An arginine near the N-terminus stood out at this site, a positive charge on a helix lined with acidic side chains. It belonged to our target, a TfoX N-terminal domain-containing protein from Acetobacteraceae, and the binder was an antibody Fv. Binding was never measured, and every structure and outcome here was a computed prediction.

The target sequence: MRQPDRLADLVVELLDPLGPVSARRMFGGVGLFHRGLMFGLIVRDELFLKAGAANLAAFEAAGEAAFSYETRTGTHTLRSYWRCPPDLLDDGETFRDWARKAIEAATEASRAKPKAPRRRATGP

The starting antibody: VH: DVQLVESGGGLVQPGGSRKLSCSASGFTFSSSSMHWVRQAPEKGLEWVAYISSGGDSKYYADTVKGRFTISRDDPKNTLFLQMTSLRSEDTAMYYCVRIGVTKSGKDVFFWGQGTTLTVSS VL: DIVMTQATSSVPVTPGESVSISCRSSKSLLSYGGYLFLYWFLQRPGQSPQLLIYRGSRRASGVPDRFSGSGSGTAFTLTISRLEAEDVGVYYCMQDLESSVTFGAGTKLELK

Co-folded model of the target and the binder:
Amino acid sequence: MRQPDRLADLVVELLDPLGPVSARRMFGGVGLFHRGLMFGLIVRDELFLKAGAANLAAFEAAGEAAFSYETRTGTHTLRSYWRCPPDLLDDGETFRDWARKAIEAATEASRAKPKAPRRRATGP
Amino acid sequence: DVQLVESGGGLVQPGGSRKLSCSASGFTFSSSSMHWVRQAPEKGLEWVAYISSGGDSKYYADTVKGRFTISRDDPKNTLFLQMTSLRSEDTAMYYCVRIGVTKSGKDVFFWGQGTTLTVSS
Amino acid sequence: DIVMTQATSSVPVTPGESVSISCRSSKSLLSYGGYLFLYWFLQRPGQSPQLLIYRGSRRASGVPDRFSGSGSGTAFTLTISRLEAEDVGVYYCMQDLESSVTFGAGTKLELK
């Protein structure tokens, strides 16, 4: 079964003014990346954006919900990814504002988790 | 000022091979998905192939699957269609197509001028 | 692949009349945003296709308001009010819900 490739193409095109945005097919969906950080997710023809402290209230005010999915071990919720209001796809400027805040949320989340060392500092 | 310019058509014998090219300008080619669409003489439009931005995903119409390969060279802003095992029913005008959006969110279609492939003995 | 069906291949028309062209899809084209991944094109003789309607009902830039699109998930209509002579040509519906784009077979409008 084909995945929602057209929605991904539409989103990448709309976000082009923000600089390089890439879409990568992932198990069950499509991840949206900016400078190596995932800020968006497309699953079952729906778009979800990364939410953090600064932008979460906007999703709640719009009446949207956090992304949930089923696995063999039960229902899992990605509480940091919230459904993008779908009417934003008709308003490229407002959509880019929401995406920019999602990118900021992803950047903030990356800084809040200290980078684990990959190897000991005792190299040659 | 988006431009798409196809080339590489011409006369080819059945069973032969041909590579079409499309030179792109006026947009960020590497961030765009691209299509080939063909139209046989006095016939309707037929989608042929798709390639995603970055080239990770490729899809083909059943009529060409296994015989045609879509590819891209992003540093050169060029889209390709490698065609093999050509048949008379592949005779058509071949268009390079970008399905895009304006900054305001309005859909646009950009079509090249087309290049004609004729498959005949 | 999603099959797009335009049951009518040709419609003779007279300038000034209103004309409707139908299209059906084998699968719902409805997005989560309530719009349709459904497009209408006009191809005039000797020309590349021109986009008229995108996302089911939105007019493309420069398209006169006598063109309108409507539909539900699998059934779609293009309506031309006050038809003009330059509106003759072949009309195609197209879906791009999937990256494997498909077209209807076309409906030709031609003057009586």
């Amino acid at each position: 079964m084909r995945q929602p490739d057209r929605l991904a193409d539409l989103v990448v095109e709309l976000l082009d003014p923000l600089g390089p945005v890439s879409a990568r097919r992932m198990f069950g969906g499509v991840g949206l990346f900016h400078r190596g950080l995932m800020f968006g997710l497309i699953v079952r023809d729906e778009l979800f954006l990364k939410a953090g402290a600064a932008n979460l209230a906007a999703f709640e005010a719009a009446g949207e919900a956090a992304f949930s999915y089923e696995t063999r071990t039960g229902t899992h919720t990605l509480r940091s990814y919230w459904r993008c209001p779908p009417d934003l796809l008709d308003d490229g400027e407002t959509f880019r504002d929401w995406a920019r805040k999602a990118i900021e949320a992803a950047t903030e989340a990356s800084r809040a988790k200290p980078k684990a060392p990959r190897r000991r500092a005792t190299g040659p | 000022d988006v431009q798409l310019v196809e080339s590489g058509g011409g006369l080819v014998q059945p069973g032969g091979s041909r590579k079409l090219s499309c030179s792109a300008s006026g947009f960020t080619f590497s961030s765009s998905s691209m299509h080939w669409v063909r139209q046989a003489p006095e016939k309707g439009l037929e989608w042929v192939a798709y390639i995603s931005s970055g080239g990770d995903s490729k899809y083909y119409a059943d009529t060409v699957k296994g015989r045609f390969t879509i590819s891209r060279d992003d540093p050169k802003n060029t889209l390709f269609l490698q065609m093999t095992s050509l048949r008379s029913e592949d005779t058509a005008m071949y268009y390079c197509v970008r399905i895009g959006v304006t900054k305001s969110g309005k859909d646009v279609f950009f079509w090249g001028q087309g290049t004609t492939l004729t498959v005949s003995s | 692949d999603i099959v797009m069906t335009q049951a009518t291949s040709s419609v003779p028309v007279t300038p000034g009349e209103s004309v409707s062209i139908s299209c059906r899809s084998s699968k719902s084209l409805l997005s989560y945003g309530g719009y349709l991944f459904l497009y209408w094109f006009l191809q005039r003789p000797g020309q590349s296709p021109q986009l008229l309607i995108y996302r089911g009902s939105r007019r493309a830039s420069g398209v006169p308001d006598r063109f309108s699109g409507s539909g539900s998930g699998t059934a779609f209509t293009l309506t031309i009010s006050r038809l003009e002579a330059e509106d003759v040509g072949v009309y195609y519906c197209m879906q791009d819900l999937e990256s494997s784009v498909t077209f209807g077979a076309g409906t030709k409008l031609e003057l009586k």

Numbering ran sequentially along each chain, without an antibody scheme. Residues marked heavy or light were the antibody's, and all others the target's. Each mutant was built on and compared with the best design so far, the reference.

## Mutant 1: light 31 and 97

Light Ser31→Asp with light Leu97→Met sharply decreased predicted affinity. Both original residues had grazed Asp45, and the leucine also Arg6. No reliable pose emerged, so repulsion between the new aspartate and Asp45 was only a plausible explanation.

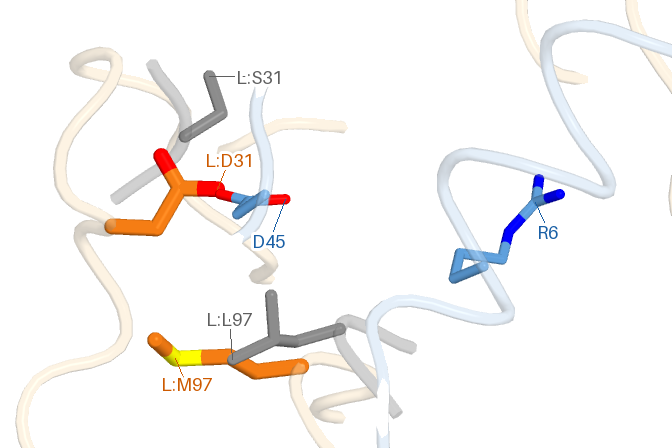
Light Ser31→Asp and Leu97→Met on the earlier pose, with old side chains gray, new ones orange, and target Arg6 and Asp45 blue. These views use one predicted model apiece and draw its polar contacts as dashes; the text follows the consensus of the predictions, so the two can differ.

## Mutant 2: heavy 33 and 50

Heavy Ser33→Asp with heavy Tyr50→Phe was predicted to be very damaging. Both original residues had hydrogen-bonded to Asp9. The mutant could not be placed confidently, perhaps because it removed two hydroxyl donors and set one acid against another.

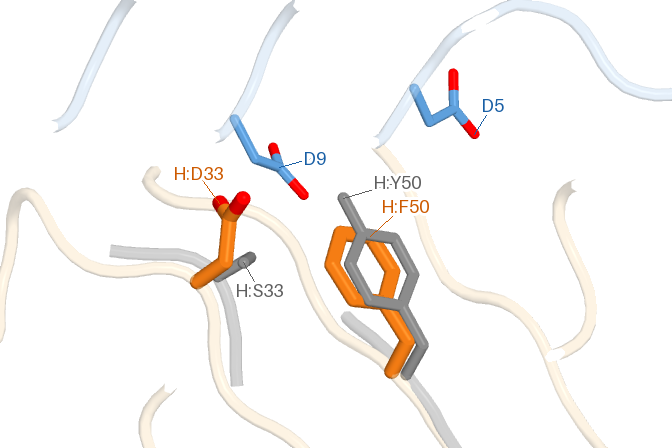
Heavy Ser33→Asp and Tyr50→Phe on the earlier pose, with target Asp5 and Asp9.

## Mutant 3: heavy 33

Heavy Ser33→Ala increased predicted affinity and became the reference. A hydrogen bond to Asp9 gave way to simple packing against it. Burying a hydroxyl costs it its contact with water, and this bond may not have repaid that cost.

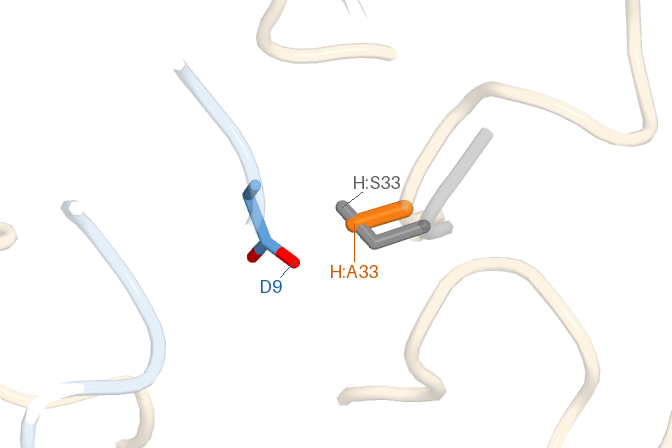
Heavy Ser33→Ala with target Asp9.

## Mutant 4: light 31

Light Ser31→Ile was predicted to be tolerated, without gain, and the reference stayed. Isoleucine rested against Asp45, which serine had only brushed, but light Tyr32 lost its own contact there. The two effects may have cancelled.

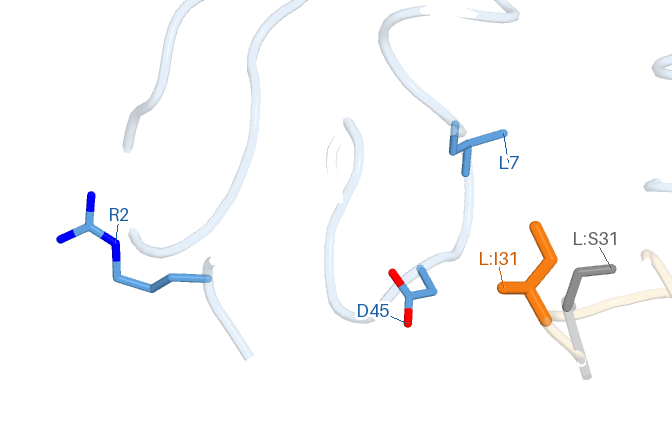
Light Ser31→Ile with target Arg2, Leu7 and Asp45.

## Mutant 5: heavy 100 and 103

Heavy Gly100→Glu with heavy Lys103→Val was expected to hurt badly. The glycine had lain just within reach of Glu13, while the lysine touched Pro17 and bonded through its backbone to Arg96. A new acid near Glu13, or a branched residue reshaping the loop, could have been responsible, but there was no dependable pose to consult.

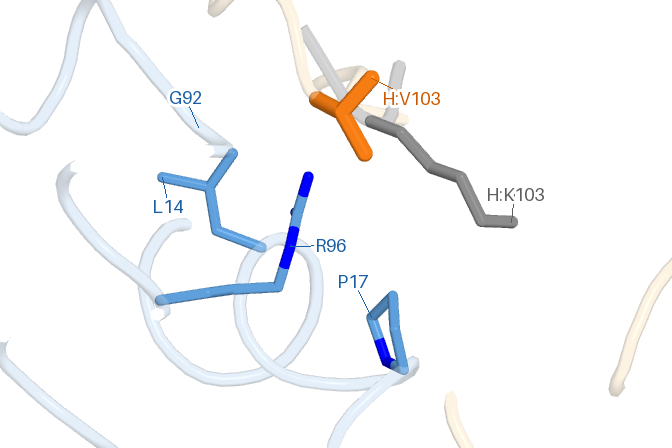
Heavy Lys103→Val on the earlier pose, with target Leu14, Pro17, Gly92 and Arg96.

## Mutant 6: heavy 98 and light 99

Heavy Arg98→Phe with light Ser99→Leu was far inferior by the score. The arginine had formed a salt bridge with Glu13, which phenylalanine could not supply. The serine had skimmed Asp5 and Arg6, a polar setting for leucine. With the pose uncertain, neither mutation could be singled out.

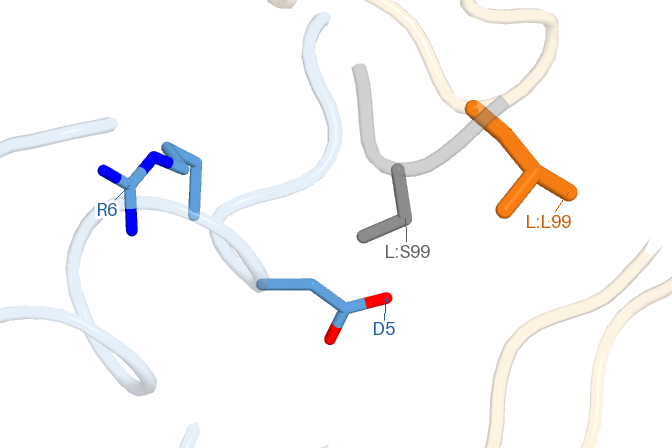
Light Ser99→Leu on the earlier pose, with target Asp5 and Arg6.

## Mutant 7: light 33

With light Gly33→Arg, predicted affinity fell steeply. Glycine had hardly met Pro86, whereas arginine bonded to its backbone and lay against both it and Leu89. But the pose shifted, suggesting that making room for these contacts disturbed the wider fit.

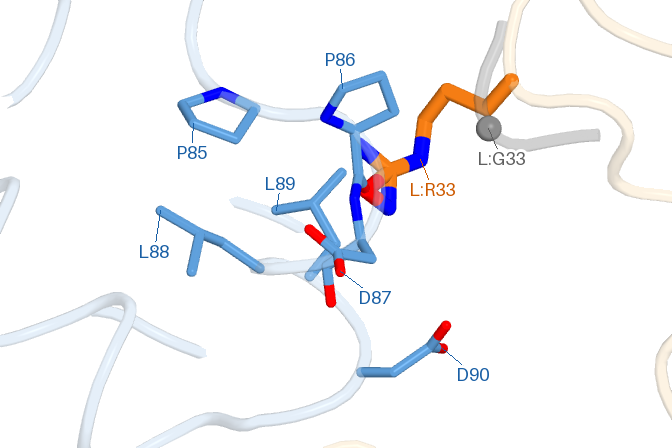
Light Gly33→Arg with target Pro85 through Asp90.

## Mutant 8: heavy 30 and 31

Heavy Ser30→Phe with heavy Ser31→Trp was predicted to do severe damage. The first serine had no lasting contact, but the second had hydrogen-bonded to Asp16. No trustworthy pose remained, and two large rings probably suited this polar edge poorly.

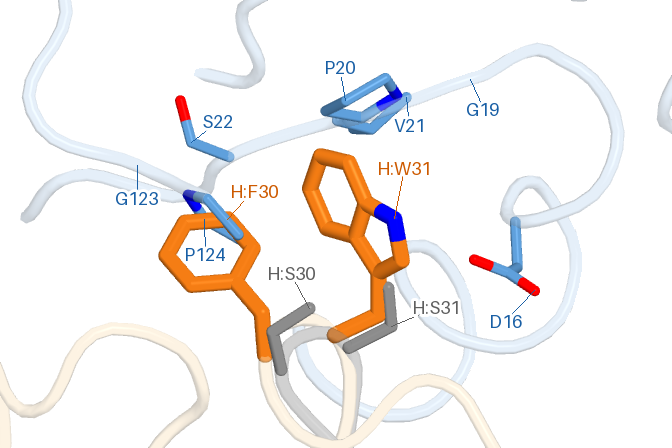
Heavy Ser30→Phe and Ser31→Trp on the earlier pose, with target residues including Asp16 and Pro20.

## Mutant 9: heavy 57 and light 58

Heavy Ser57→Trp with light Arg58→Lys was predicted to be advantageous, and both entered the reference. Where serine had just reached Asp5 and Arg25, tryptophan spread across Pro4, Ala23, Arg24 and Arg25. The lysine kept the salt bridge to Asp90. A broad ring suits proline and arginine surfaces, making the new packing the likelier cause, although the mutations were not separated.

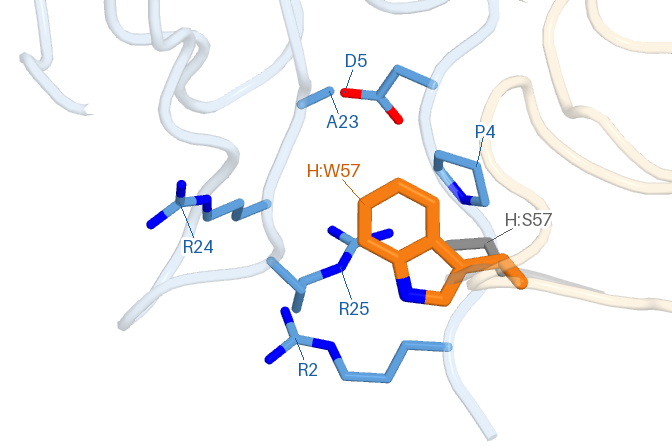
Heavy Ser57→Trp with target residues including Pro4, Ala23, Arg24 and Arg25.

## Mutant 10: light 30 and 33

Light Leu30→Arg with light Gly33→Arg decreased predicted affinity. Light position 30 made no stable contact before or after. Light Arg33 gained a salt bridge to Glu64 and pressed against Pro86 and the like-charged Arg83, both only grazed by glycine. Meanwhile light Ser31 lost its bond to Asp45, and light Phe37 its contact with Arg6. Once more, a long side chain here seemed to unsettle the fit.

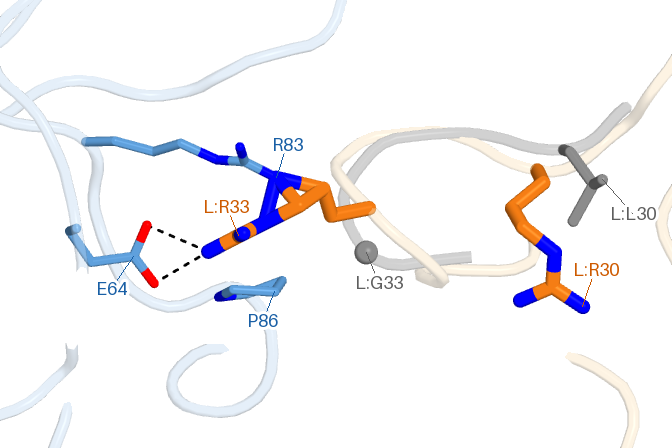
Light Leu30→Arg and Gly33→Arg with target Glu64, Arg83 and Pro86.

## Mutant 11: heavy 99 and light 32

Heavy Ile99→Leu with light Tyr32→Phe scored far below the reference. The leucine sat more closely against Arg6 than isoleucine had. The tyrosine, however, had nestled among Leu7, Glu46, Leu47, Arg83, Pro86 and Leu89, bonding to the backbones of Leu47 and Cys84, and phenylalanine merely brushed Arg44 and Glu46. The hydroxyl probably anchored the ring in that pocket, though a paired mutation could not prove it.

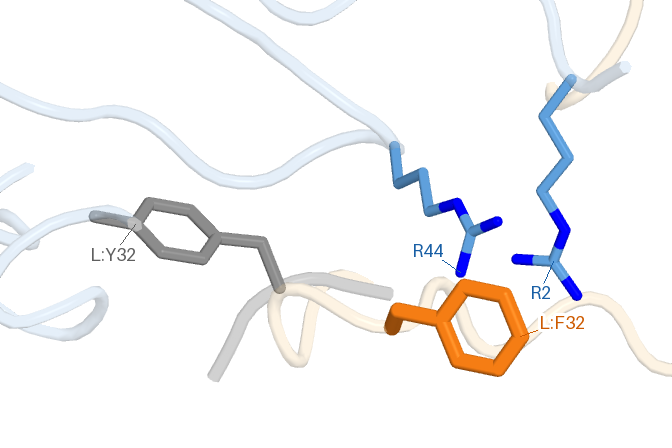
Light Tyr32→Phe, the old binder laid onto the new pose, with target Arg2 and Arg44.

## Mutant 12: heavy 31 and light 96

Heavy Ser31→Asp with light Asp96→Pro was expected to hurt. On the heavy chain, a hydrogen bond to Asp16 became a meeting of like charges. On the light chain, proline gave up the salt bridge to Arg6. Either could have contributed.

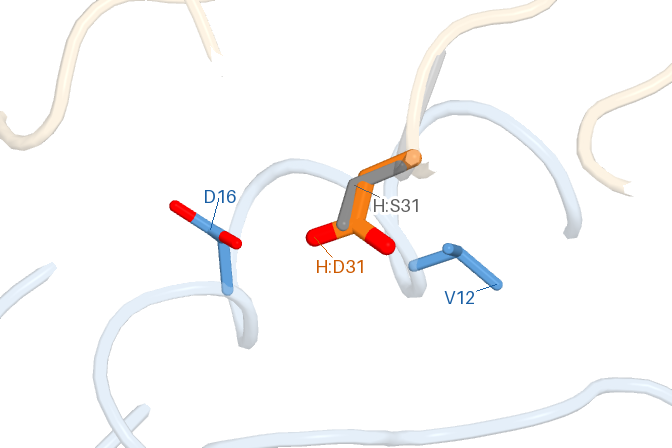
Heavy Ser31→Asp with target Val12 and Asp16.

## Mutant 13: light 31 and 39

Light Ser31→Ile with light Tyr39→Met was superior by the score and became the reference. Isoleucine packed against Asp45, replacing the hydrogen bond that serine had by then formed, and methionine dropped the tyrosine's faint contact with Arg6. Elsewhere, heavy Gly100 gained a backbone bond to Arg6, light Tyr35 met Pro86 and light Arg55 bonded to the Leu89 backbone, while light Tyr32 lost some contacts. Isoleucine alone had been neutral earlier, so the gain may have needed the methionine or the changed background.

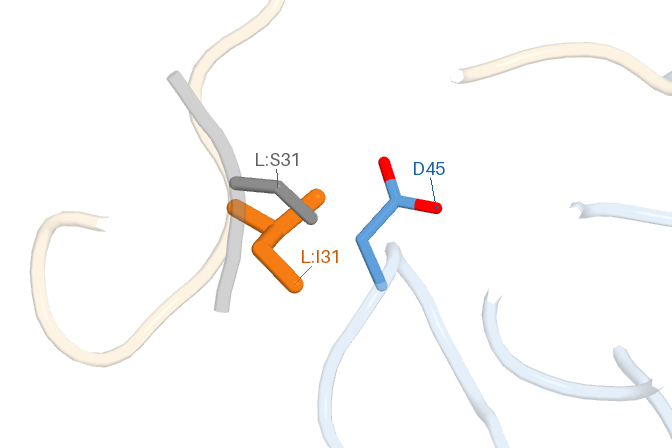
Light Ser31→Ile with target Asp45.

## Mutant 14: light 96

Light Asp96→Gly left predicted affinity about level and was not kept. Arg6 lost its salt bridges to both this residue and heavy Asp107, while light Tyr32 regained contacts with Leu7, Leu47 and Leu89. That recovery may have compensated, or the bridges may have been worth little.

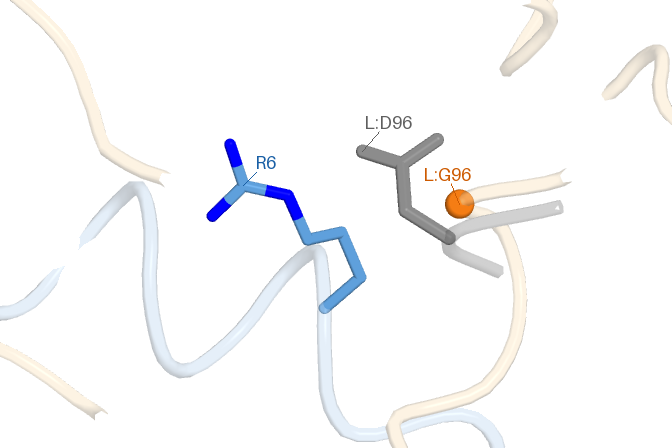
Light Asp96→Gly with target Arg6.

## Mutant 15: light 98

Light Glu98→Asp was expected neither to help nor to hurt, and the reference stood. Glutamate had scarcely reached Gln3, and aspartate only skirted Gln3 and Pro4. Side-chain length apparently mattered little at this rim.

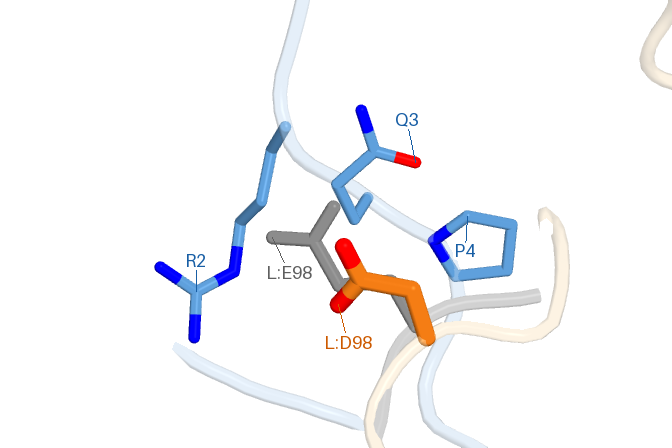
Light Glu98→Asp with target Arg2, Gln3 and Pro4.

## Mutant 16: light 30 and 58

Light Leu30→Arg with light Lys58→Arg was predicted to be tolerated but was not carried forward. Light position 30 still had no steady partner, and either basic residue at light 58 paired with Asp90. This supported the inference that tryptophan had driven the gain in mutant 9.

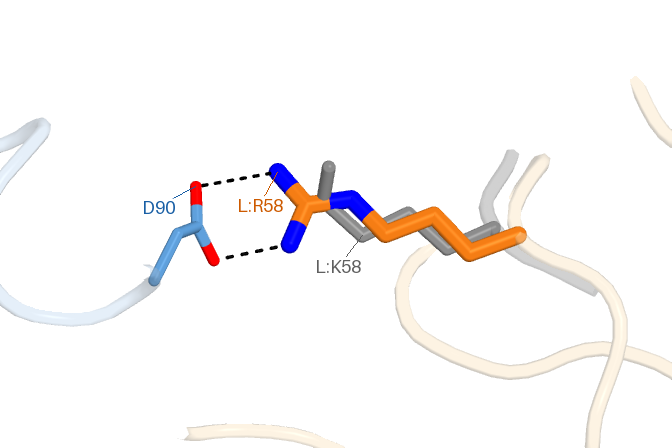
Light Lys58→Arg with target Asp90.

## Mutant 17: heavy 32 and light 98

Heavy Ser32→Asp with light Glu98→Asp brought a large decrease in predicted affinity. The serine had hydrogen-bonded to Glu13, and the glutamate had only grazed Gln3. No convincing pose resulted. Because the light mutation alone had been neutral, the heavy aspartate was the likely cause, presumably by repelling Glu13.

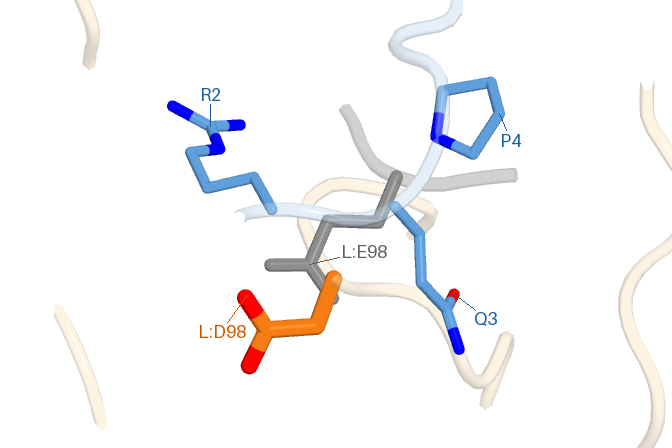
Light Glu98→Asp on the earlier pose, with target Arg2, Gln3 and Pro4.

## What the predictions favored

The best design was mutant 13, far superior to the start by the score and with a confidently modelled interface. It carried heavy Ser33→Ala, heavy Ser57→Trp, light Ser31→Ile, light Tyr39→Met and light Arg58→Lys.

Its sequence: VH: DVQLVESGGGLVQPGGSRKLSCSASGFTFSSSAMHWVRQAPEKGLEWVAYISSGGDWKYYADTVKGRFTISRDDPKNTLFLQMTSLRSEDTAMYYCVRIGVTKSGKDVFFWGQGTTLTVSS VL: DIVMTQATSSVPVTPGESVSISCRSSKSLLIYGGYLFLMWFLQRPGQSPQLLIYRGSKRASGVPDRFSGSGSGTAFTLTISRLEAEDVGVYYCMQDLESSVTFGAGTKLELK

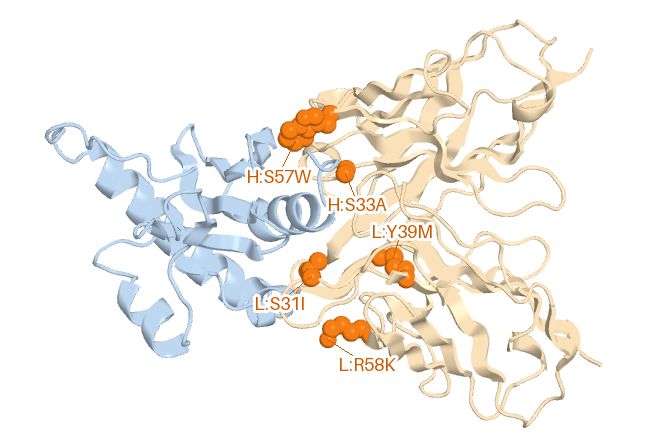
The final complex, with the target pale blue, the binder pale orange and side chains changed from the start as orange spheres.

So what did this target want? Along Asp9, Glu13 and Asp16, the predictions favored hydrogen-bond donors and positive charge: serines at heavy 31 and 32, tyrosine at heavy 50 and arginine at heavy 98, with a small alanine at heavy 33. They favored a broad aromatic at heavy 57 over Pro4 and Arg25, and tyrosine, hydroxyl included, at light 32 beside Arg83 and Pro86. Asp90 was met by light Arg55 and either lysine or arginine at light 58. Our opening arginine, Arg6, was held by both chains, yet its salt bridge to light Asp96 appeared dispensable.

The predictions disfavored arginine in place of light Gly33, large rings at heavy 30 and 31 together and, most consistently, mutants that set a new acid opposite one of the target's own.